# Variants of a minibinder against a bacterial cupin domain-containing protein

Target, cupin domain-containing protein: MQFISLKDLREKELVPGFKVRFVHSDNMTLAYWTIKGNSSLPGHSHLHEQVVNIIEGEFELTIDGEVRILKGGEVAVIPPHVTHSGRSVTDCSIIDVFYPIREDYL

Starting binder, the first parent sequence: SEQVEKYRNWVKFMLINVYGVDIKKVKRLLKAASEEAYKEIYEILVKIHKTEKDPEKKRQAAMLMEAAKELIEAAKRNAASQ

Here is the predicted structure of the unmutated complex.
Amino acid sequence: MQFISLKDLREKELVPGFKVRFVHSDNMTLAYWTIKGNSSLPGHSHLHEQVVNIIEGEFELTIDGEVRILKGGEVAVIPPHVTHSGRSVTDCSIIDVFYPIREDYL
Amino acid sequence: SEQVEKYRNWVKFMLINVYGVDIKKVKRLLKAASEEAYKEIYEILVKIHKTEKDPEKKRQAAMLMEAAKELIEAAKRNAASQ
């Protein structure tokens, strides 16, 4: 499948306030998040490298203890195995890119 | 069963990514989707809640225990309708 419209993808809520649509390629997982303001994701880590792209809104991201509030157009790179957590300050639209593919999301 | 799906997703994410429970074990239990499997998930969460030192993670474990109870009850209803 080479051409995908996000509106055709199933949306699911993974944790309270965090809704997502997934695109899985052979090697990568993309997560398209719609996040309600004042929603939290506790500290966690995984083997996957993650690139967090803030499309819209304000999202407080903590990476290895360092805290930043990111806005539209801002990007964070999270190395493999690094602990991170997050909180939406406002409603957010975020695109995460994971390498390798997130098998726990399949 | 939209609420069941939400609880299953939440439990899966938290057990694997936050509490570090073995991925294969969590997937097996959720695939089984039986009363017995959800009771095992509940017991795992009880142990996590008892030992978790981070207050927010401990509070979330308690909330997940309630979600697991709802999954158990849903599994009972599905079995009774067979």

Structures and effects on binding alike are computed, not measured; each effect is a call drawn from how a structure prediction model scored the interface.

## 1. Glutamine in place of Trp10

Q: Trp10 is in the binder's helix 1, beside the target's Val15 and Pro16. What does glutamine do here?

A: The variant is predicted to weaken binding, so the parent sequence stays. Tryptophan lies against Val15 and Pro16, and its backbone hydrogen-bonds with the backbone of the target's Leu14. Glutamine keeps only a side-chain contact with Leu14, and the neighboring Asn9 loses its hydrogen bond to Glu13. A likely reason is that a smaller, polar side chain covers less of this nonpolar patch.

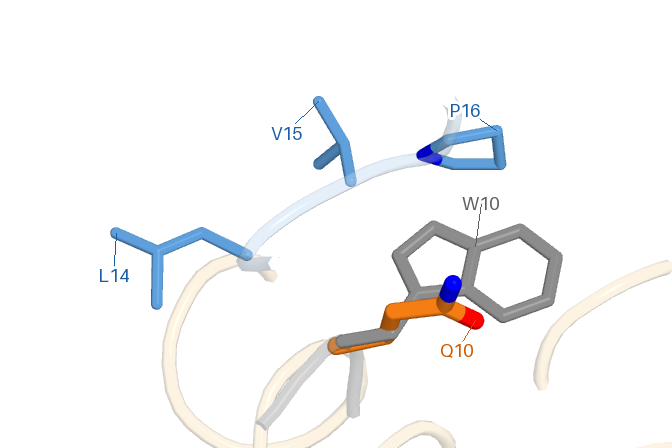
Glutamine in place of Trp10 on the binder, with the old side chain in gray, the new one in orange and the target's Leu14, Val15 and Pro16 in blue. Dashes in these pictures mark polar contacts in a single prediction; the text goes by what most predictions agree on, which may be fewer bonds.

## 2. Methionine in place of Lys57

Q: Lys57 is in helix 4, near the target's Pro42–Gly43 loop. What happens when methionine replaces it?

A: The variant is computed to be neutral, and the parent sequence is kept. Lysine's side chain hydrogen-bonds to the backbone of Gly43. Methionine gives that up for a marginal touch on Pro42, and the binder's Val18 also loses its Pro42 contact. The hydrogen bond therefore seems to contribute little by itself.

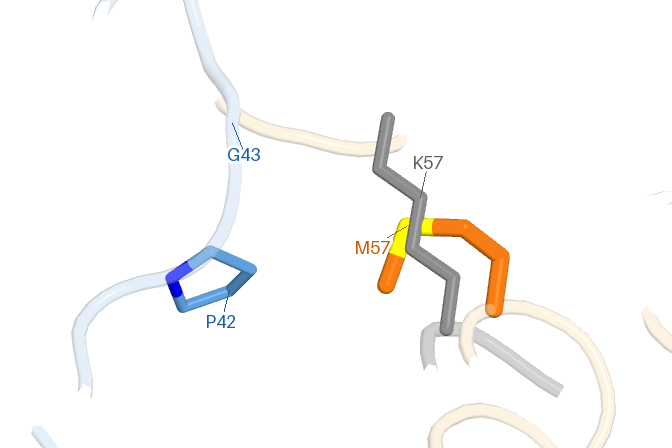
Methionine in place of Lys57, shown with the target's Pro42 and Gly43.

## 3. Methionine in place of Phe13, leucine in place of Val18

Q: Both positions are in helix 1. Phe13 meets the target's Val15, Leu41 and His44, while Val18 meets Pro42. How does the pair of changes fare?

A: It is computed to be strongly unfavorable, and neither change is carried forward. The model cannot place the altered binder reliably, so there are no new contacts to compare. Methionine lacks phenylalanine's aromatic ring, which may matter, but this variant cannot say which change does the damage.

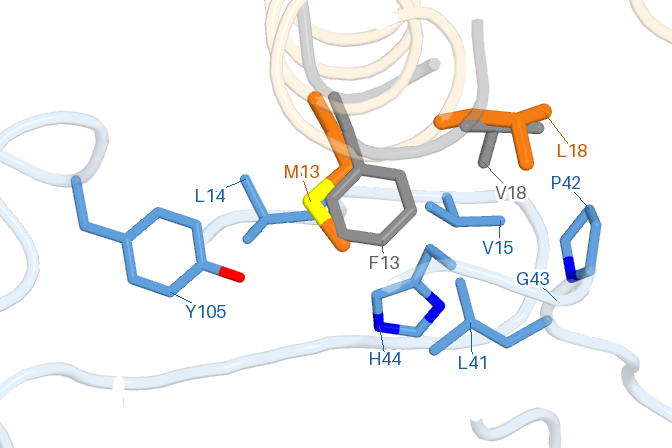
Methionine in place of Phe13 and leucine in place of Val18, shown with the target's Leu14, Val15, Leu41, Pro42, Gly43, His44 and Tyr105.

## 4. Histidine in place of Lys6, asparagine in place of Met14

Q: In helix 1, Lys6 forms a salt bridge with the target's Glu13, and Met14 rests on Pro42. What if both are replaced?

A: The variant is predicted to weaken binding, and the parent sequence stands. Histidine only grazes Glu13, and asparagine makes only faint contact with Val15 and Pro42. Phe13 gains Pro42, and Asn17 gains a backbone-to-backbone hydrogen bond with the target's Ser45, yet these do not compensate. Less charge pairing and less nonpolar contact could both contribute; the two are not separated.

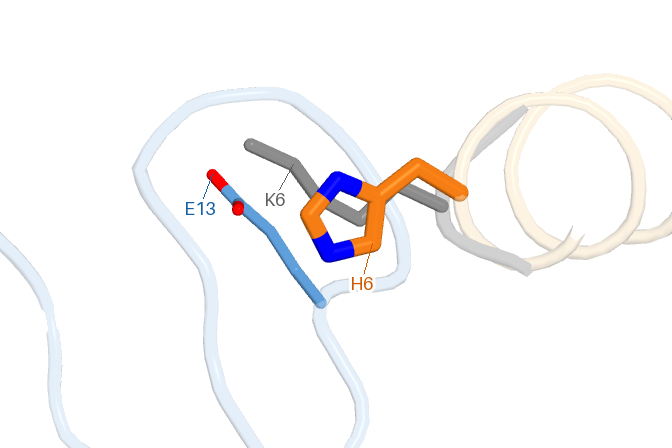
Histidine in place of Lys6, shown with the target's Glu13.

## 5. Arginine in place of Lys6

Q: What if Lys6, facing the target's Glu13, becomes arginine, which is also positively charged?

A: Predicted binding is essentially unchanged, and the parent sequence remains. Arginine still lies against Glu13, although the salt bridge is no longer seen. Keeping the positive charge near an acidic residue may be enough here.

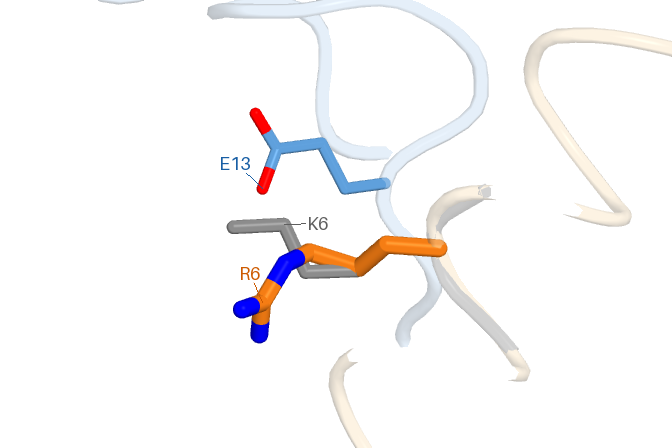
Arginine in place of Lys6, shown with the target's Glu13.

## 6. Isoleucine in place of Val18, methionine in place of Ile23

Q: Val18, in helix 1, touches the target's Pro42. Ile23, in helix 2, has no steady target contact. What do these two changes do together?

A: They are predicted to strengthen binding, and both are carried into a new parent sequence. Isoleucine keeps Pro42 and adds His44, while methionine reaches Glu103 and Asp104. Phe13 gains Tyr105, though Lys6 loses Glu13 and Met14 loses Pro42. Larger side chains making more contact is a plausible reason, but the credit cannot be divided between them.

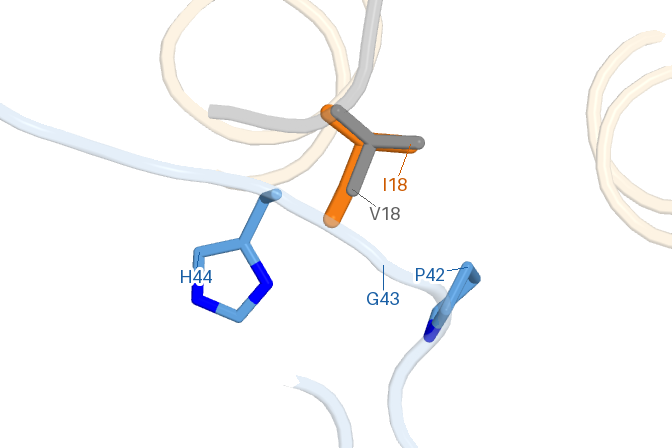
Isoleucine in place of Val18, shown with the target's Pro42, Gly43 and His44.

## 7. Leucine in place of Phe13, proline in place of Lys27

Q: Phe13 now touches the target's Val15, Leu41 and Tyr105. Lys27, in helix 2, hydrogen-bonds to the backbone of Glu103. What follows from changing both?

A: The variant is computed to be highly unfavorable, and the parent sequence is retained. No dependable placement emerges for either new residue. Leucine removes an aromatic ring, and proline tends to disrupt helices, so either could be responsible; the pair alone does not tell.

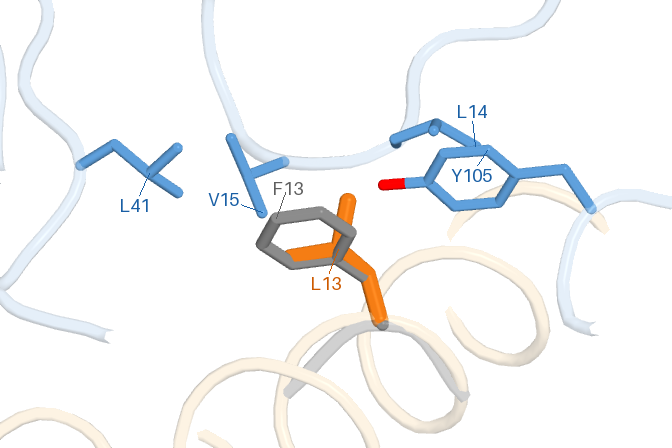
Leucine in place of Phe13, shown with the target's Leu14, Val15, Leu41 and Tyr105.

## 8. Arginine in place of Lys27

Q: What if Lys27 keeps its positive charge but becomes arginine?

A: The variant is predicted to make no real difference, so the parent sequence stays. Arginine hydrogen-bonds to the backbone of Glu103, as lysine does, and also to that of Leu106. Meanwhile, the binder's Lys12 loses its hydrogen bond to the backbone of Asp104. The gain and loss may roughly cancel.

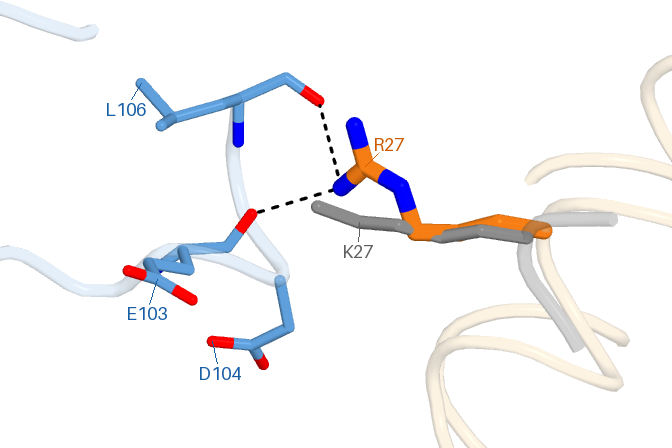
Arginine in place of Lys27, shown with the target's Glu103, Asp104 and Leu106.

## 9. Methionine in place of Ile16, leucine in place of Ile18

Q: Ile16 rests on the target's Asp104, and Ile18 on Pro42 and His44. Both are in helix 1. How do these nonpolar replacements fare?

A: They are predicted to weaken binding severely, and neither is adopted. The model finds no trustworthy placement for either side chain. All four residues are nonpolar, so polarity does not explain the loss; shape might, but the variant does not show which position is at fault.

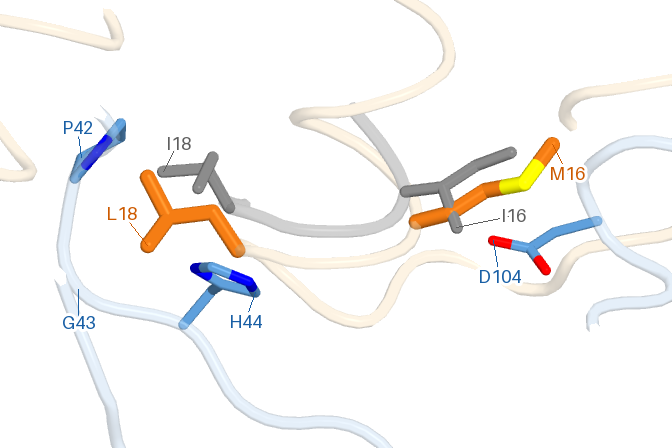
Leucine in place of Ile18 and methionine in place of Ile16, shown with the target's Pro42, Gly43, His44 and Asp104.

## 10. Leucine in place of Phe13

Q: What does leucine do at Phe13 when it is the only change?

A: On its own it is computed to be very unfavorable, and the parent sequence holds. Phenylalanine's contacts with the target's Val15, Leu41 and Tyr105 have no reliable replacement. Leucine is nonpolar too, so the likely shortfall is the missing aromatic ring. This change alone is enough for a large predicted loss.

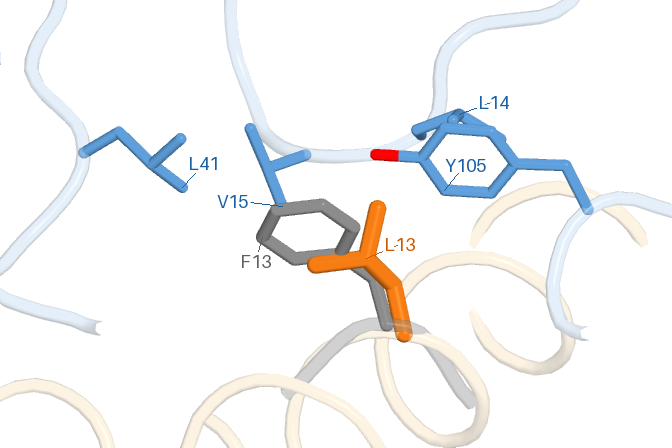
Leucine in place of Phe13 as a single change, shown with the target's Leu14, Val15, Leu41 and Tyr105.

## 11. Tyrosine in place of Asn9

Q: Asn9, in helix 1, hydrogen-bonds to the backbone of the target's Glu13 and touches Leu14. What does the larger tyrosine do?

A: The variant is predicted to weaken binding and is not carried forward. Tyrosine keeps Leu14, adds contact with the target's Lys12 and hydrogen-bonds to Arg10, but loses the bond to Glu13. The contacts do not clearly explain the result; tyrosine's bulk may suit this spot poorly.

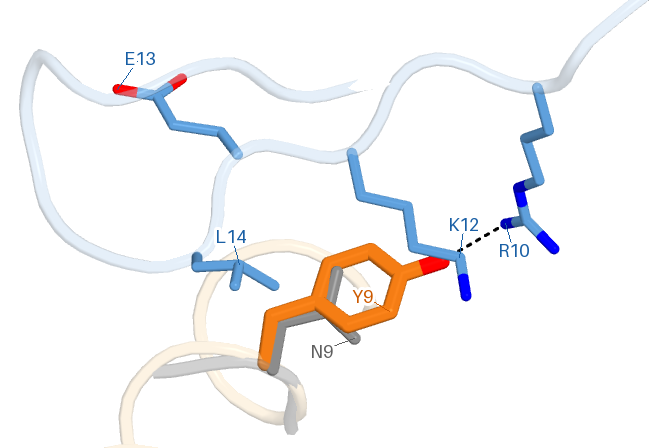
Tyrosine in place of Asn9, shown with the target's Arg10, Lys12, Glu13 and Leu14.

## 12. Leucine in place of Gln60

Q: Gln60, in helix 4, makes only slight contact with the target's Pro42. What does leucine do there?

A: It is predicted to strengthen binding by a large margin, and it joins the parent sequence. Leucine rests firmly on Pro42, a good match of nonpolar surfaces and the likely reason for the gain. Elsewhere, Trp10 gains Leu14, while Lys6 trades its salt bridge with Glu13 for plain contact. Asn9 gives up its Glu13 hydrogen bond and Leu14 contact and touches Lys12 instead.

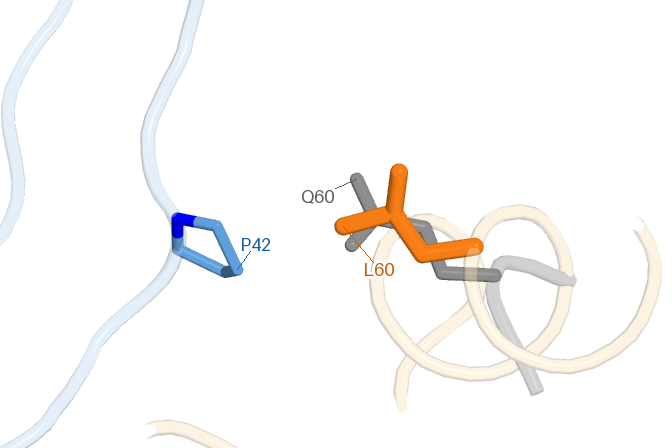
Leucine in place of Gln60, shown with the target's Pro42.

## 13. Leucine in place of Glu56

Q: Glu56, also in helix 4, hydrogen-bonds to the target's Ser40 and lies against Pro42. What if it becomes leucine?

A: The change is computed to be favorable and enters the parent sequence. Leucine touches both Ser40 and Pro42, and the binder's Leu60 now reaches Pro16 as well. The hydrogen bond to Ser40 goes, as does the salt bridge between the binder's Glu5 and the target's Arg10. Extra nonpolar contact around the prolines probably outweighs those losses.

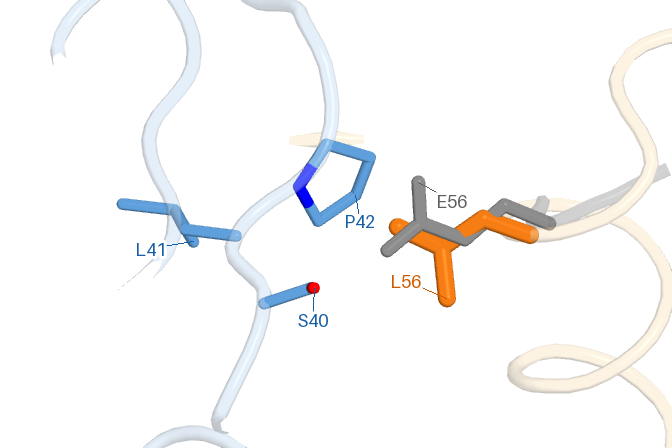
Leucine in place of Glu56, shown with the target's Ser40, Leu41 and Pro42.

## 14. Methionine in place of Ile18

Q: Ile18 touches the target's Pro42 and His44. Can methionine stand in for it?

A: The variant is predicted to weaken binding, leaving the parent sequence as it was. Methionine keeps both contacts and even adds Leu41, while Leu60 loses Pro16. The new side chain's own contacts do not account for the drop; the lost Pro16 contact may be part of it.

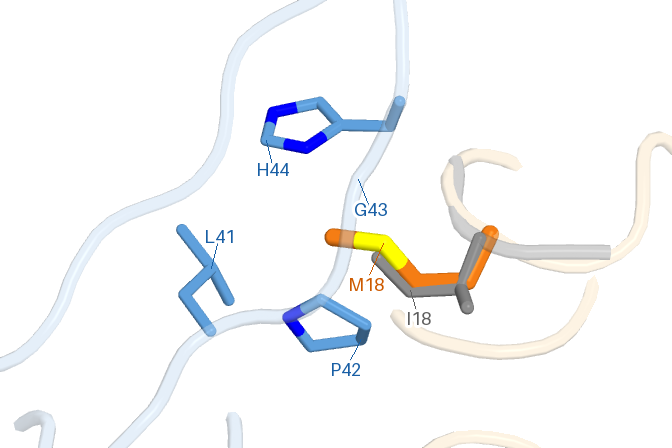
Methionine in place of Ile18, shown with the target's Leu41, Pro42, Gly43 and His44.

## 15. Phenylalanine in place of Lys57

Q: Lys57 now rests on the target's Pro42 as well as hydrogen-bonding to the backbone of Gly43. What does an aromatic residue do here?

A: It is computed to be markedly unfavorable, and the parent sequence is kept. Phenylalanine holds Pro42 but loses the hydrogen bond. Leu56 loses Ser40 and Pro42, and Leu60 loses Pro16. Since methionine also gave up that bond at no predicted cost in an earlier parent, the bulky ring's disturbance of the two leucines is the likelier cause.

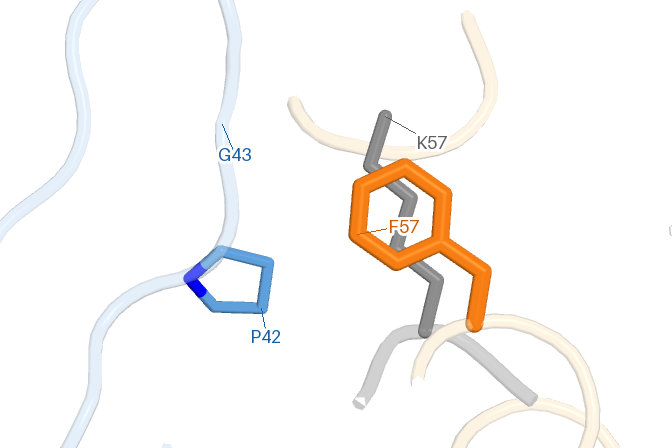
Phenylalanine in place of Lys57, shown with the target's Pro42 and Gly43.

## 16. Threonine in place of Ile18

Q: What if Ile18 becomes threonine, which is smaller and more polar?

A: The variant is predicted to weaken binding greatly, and the change is dropped. Threonine hydrogen-bonds to the backbone of Gly43 but loses Pro42 and His44. Trp10 also loses Glu13 and Leu14. Polar links to the target's Arg10 and Glu13 return through Glu5, Lys6 and Asn9, without rescuing the result. Lost nonpolar contact is the probable reason.

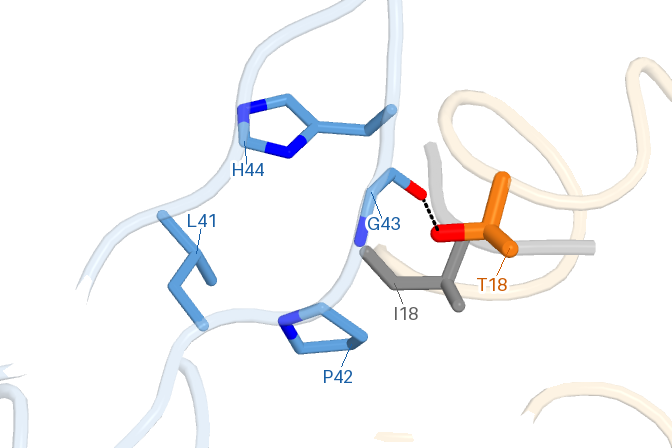
Threonine in place of Ile18, shown with the target's Leu41, Pro42, Gly43 and His44.

## 17. Arginine in place of Lys27, in the newer parent

Q: With leucines now at positions 56 and 60, what does arginine do at Lys27?

A: It is again predicted to be neutral, and the parent sequence stays. Arginine hydrogen-bonds to the backbones of Glu103 and Leu106, while Ile16 loses its contact with Asp104. One more hydrogen bond appears to bring no net benefit.

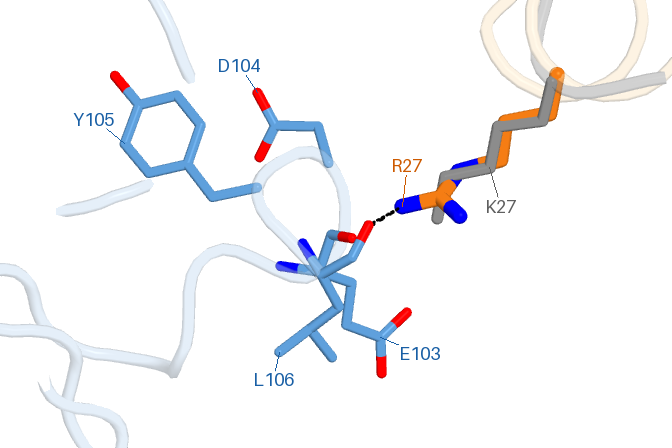
Arginine in place of Lys27 in the newer parent, shown with the target's Glu103, Asp104, Tyr105 and Leu106.

## 18. Tyrosine in place of Phe13

Q: Phe13 now touches the target's Leu14, Val15, Leu41 and Tyr105. What if it becomes tyrosine, keeping an aromatic ring but adding a hydroxyl?

A: The variant is computed to be on a par with the parent sequence, which is retained. Tyrosine makes the same four contacts, so the shared ring plausibly does the work and the hydroxyl adds nothing noticeable.

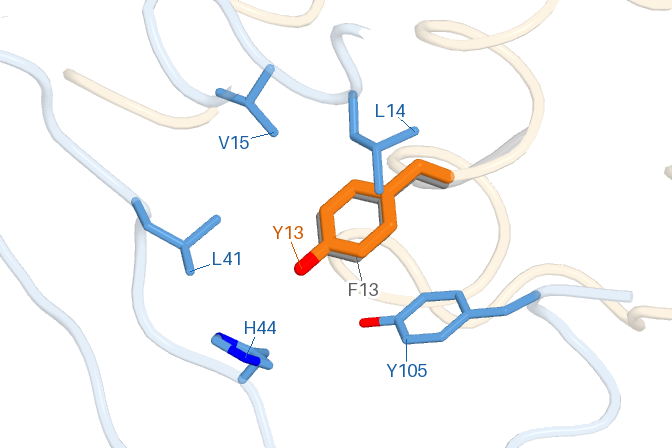
Tyrosine in place of Phe13, shown with the target's Leu14, Val15, Leu41, His44 and Tyr105.

## 19. Aspartate in place of Lys27

Q: What if Lys27's charge is reversed, near the target's acidic Glu103 and Asp104?

A: Predicted binding barely moves, and the parent sequence stands. Aspartate makes no steady contact, so the hydrogen bond to Glu103's backbone is lost. Like charges might be expected to hurt, yet no penalty appears, which suggests that this position carries little weight.

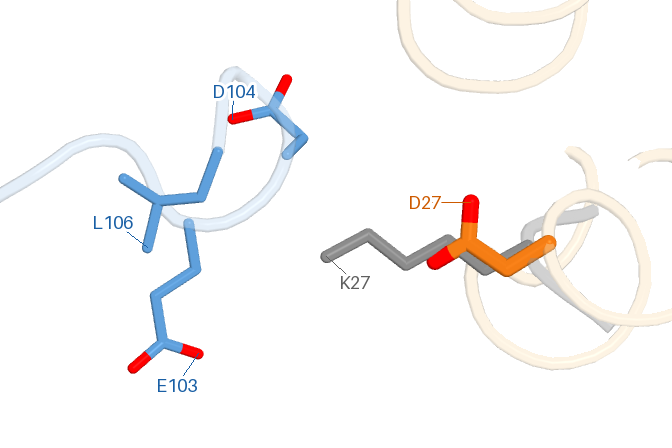
Aspartate in place of Lys27, shown with the target's Glu103, Asp104 and Leu106.

## The best sequence

The best sequence overall has isoleucine at 18, methionine at 23 and leucine at 56 and 60, and is predicted to bind far better than the start: SEQVEKYRNWVKFMLINIYGVDMKKVKRLLKAASEEAYKEIYEILVKIHKTEKDPLKKRLAAMLMEAAKELIEAAKRNAASQ

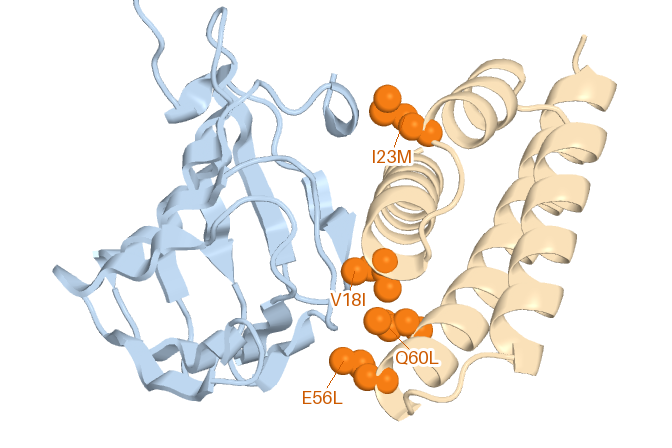
The whole final complex, with the target in pale blue, the binder in pale orange and the side chains that differ from the start as orange spheres.

## What this target wants from a binder

The predictions favor nonpolar side chains over the target's Val15–Pro16 and Leu41–Pro42 surfaces. Position 13 calls for an aromatic ring: phenylalanine and tyrosine score alike, while leucine alone is very costly. Trp10 is worth keeping over glutamine. At 18, isoleucine is favored over methionine and, more strongly, threonine; leucine appeared only in poor pairs, so its own effect is unknown.

In helix 4, leucine at 60 and 56 is favored against Pro42. Position 57 tolerated methionine in an early parent, but phenylalanine there is best avoided.

Polar contacts at the edges look less decisive. Position 27 accepts lysine, arginine or even aspartate; proline was tried only alongside a harmful change. Position 6 accepts lysine or arginine, and the salt bridge to Glu13 seems dispensable. Asn9 is preferred to tyrosine. The separate contributions of Met14, Ile16 and Met23 remain unresolved, because each was changed only with a partner.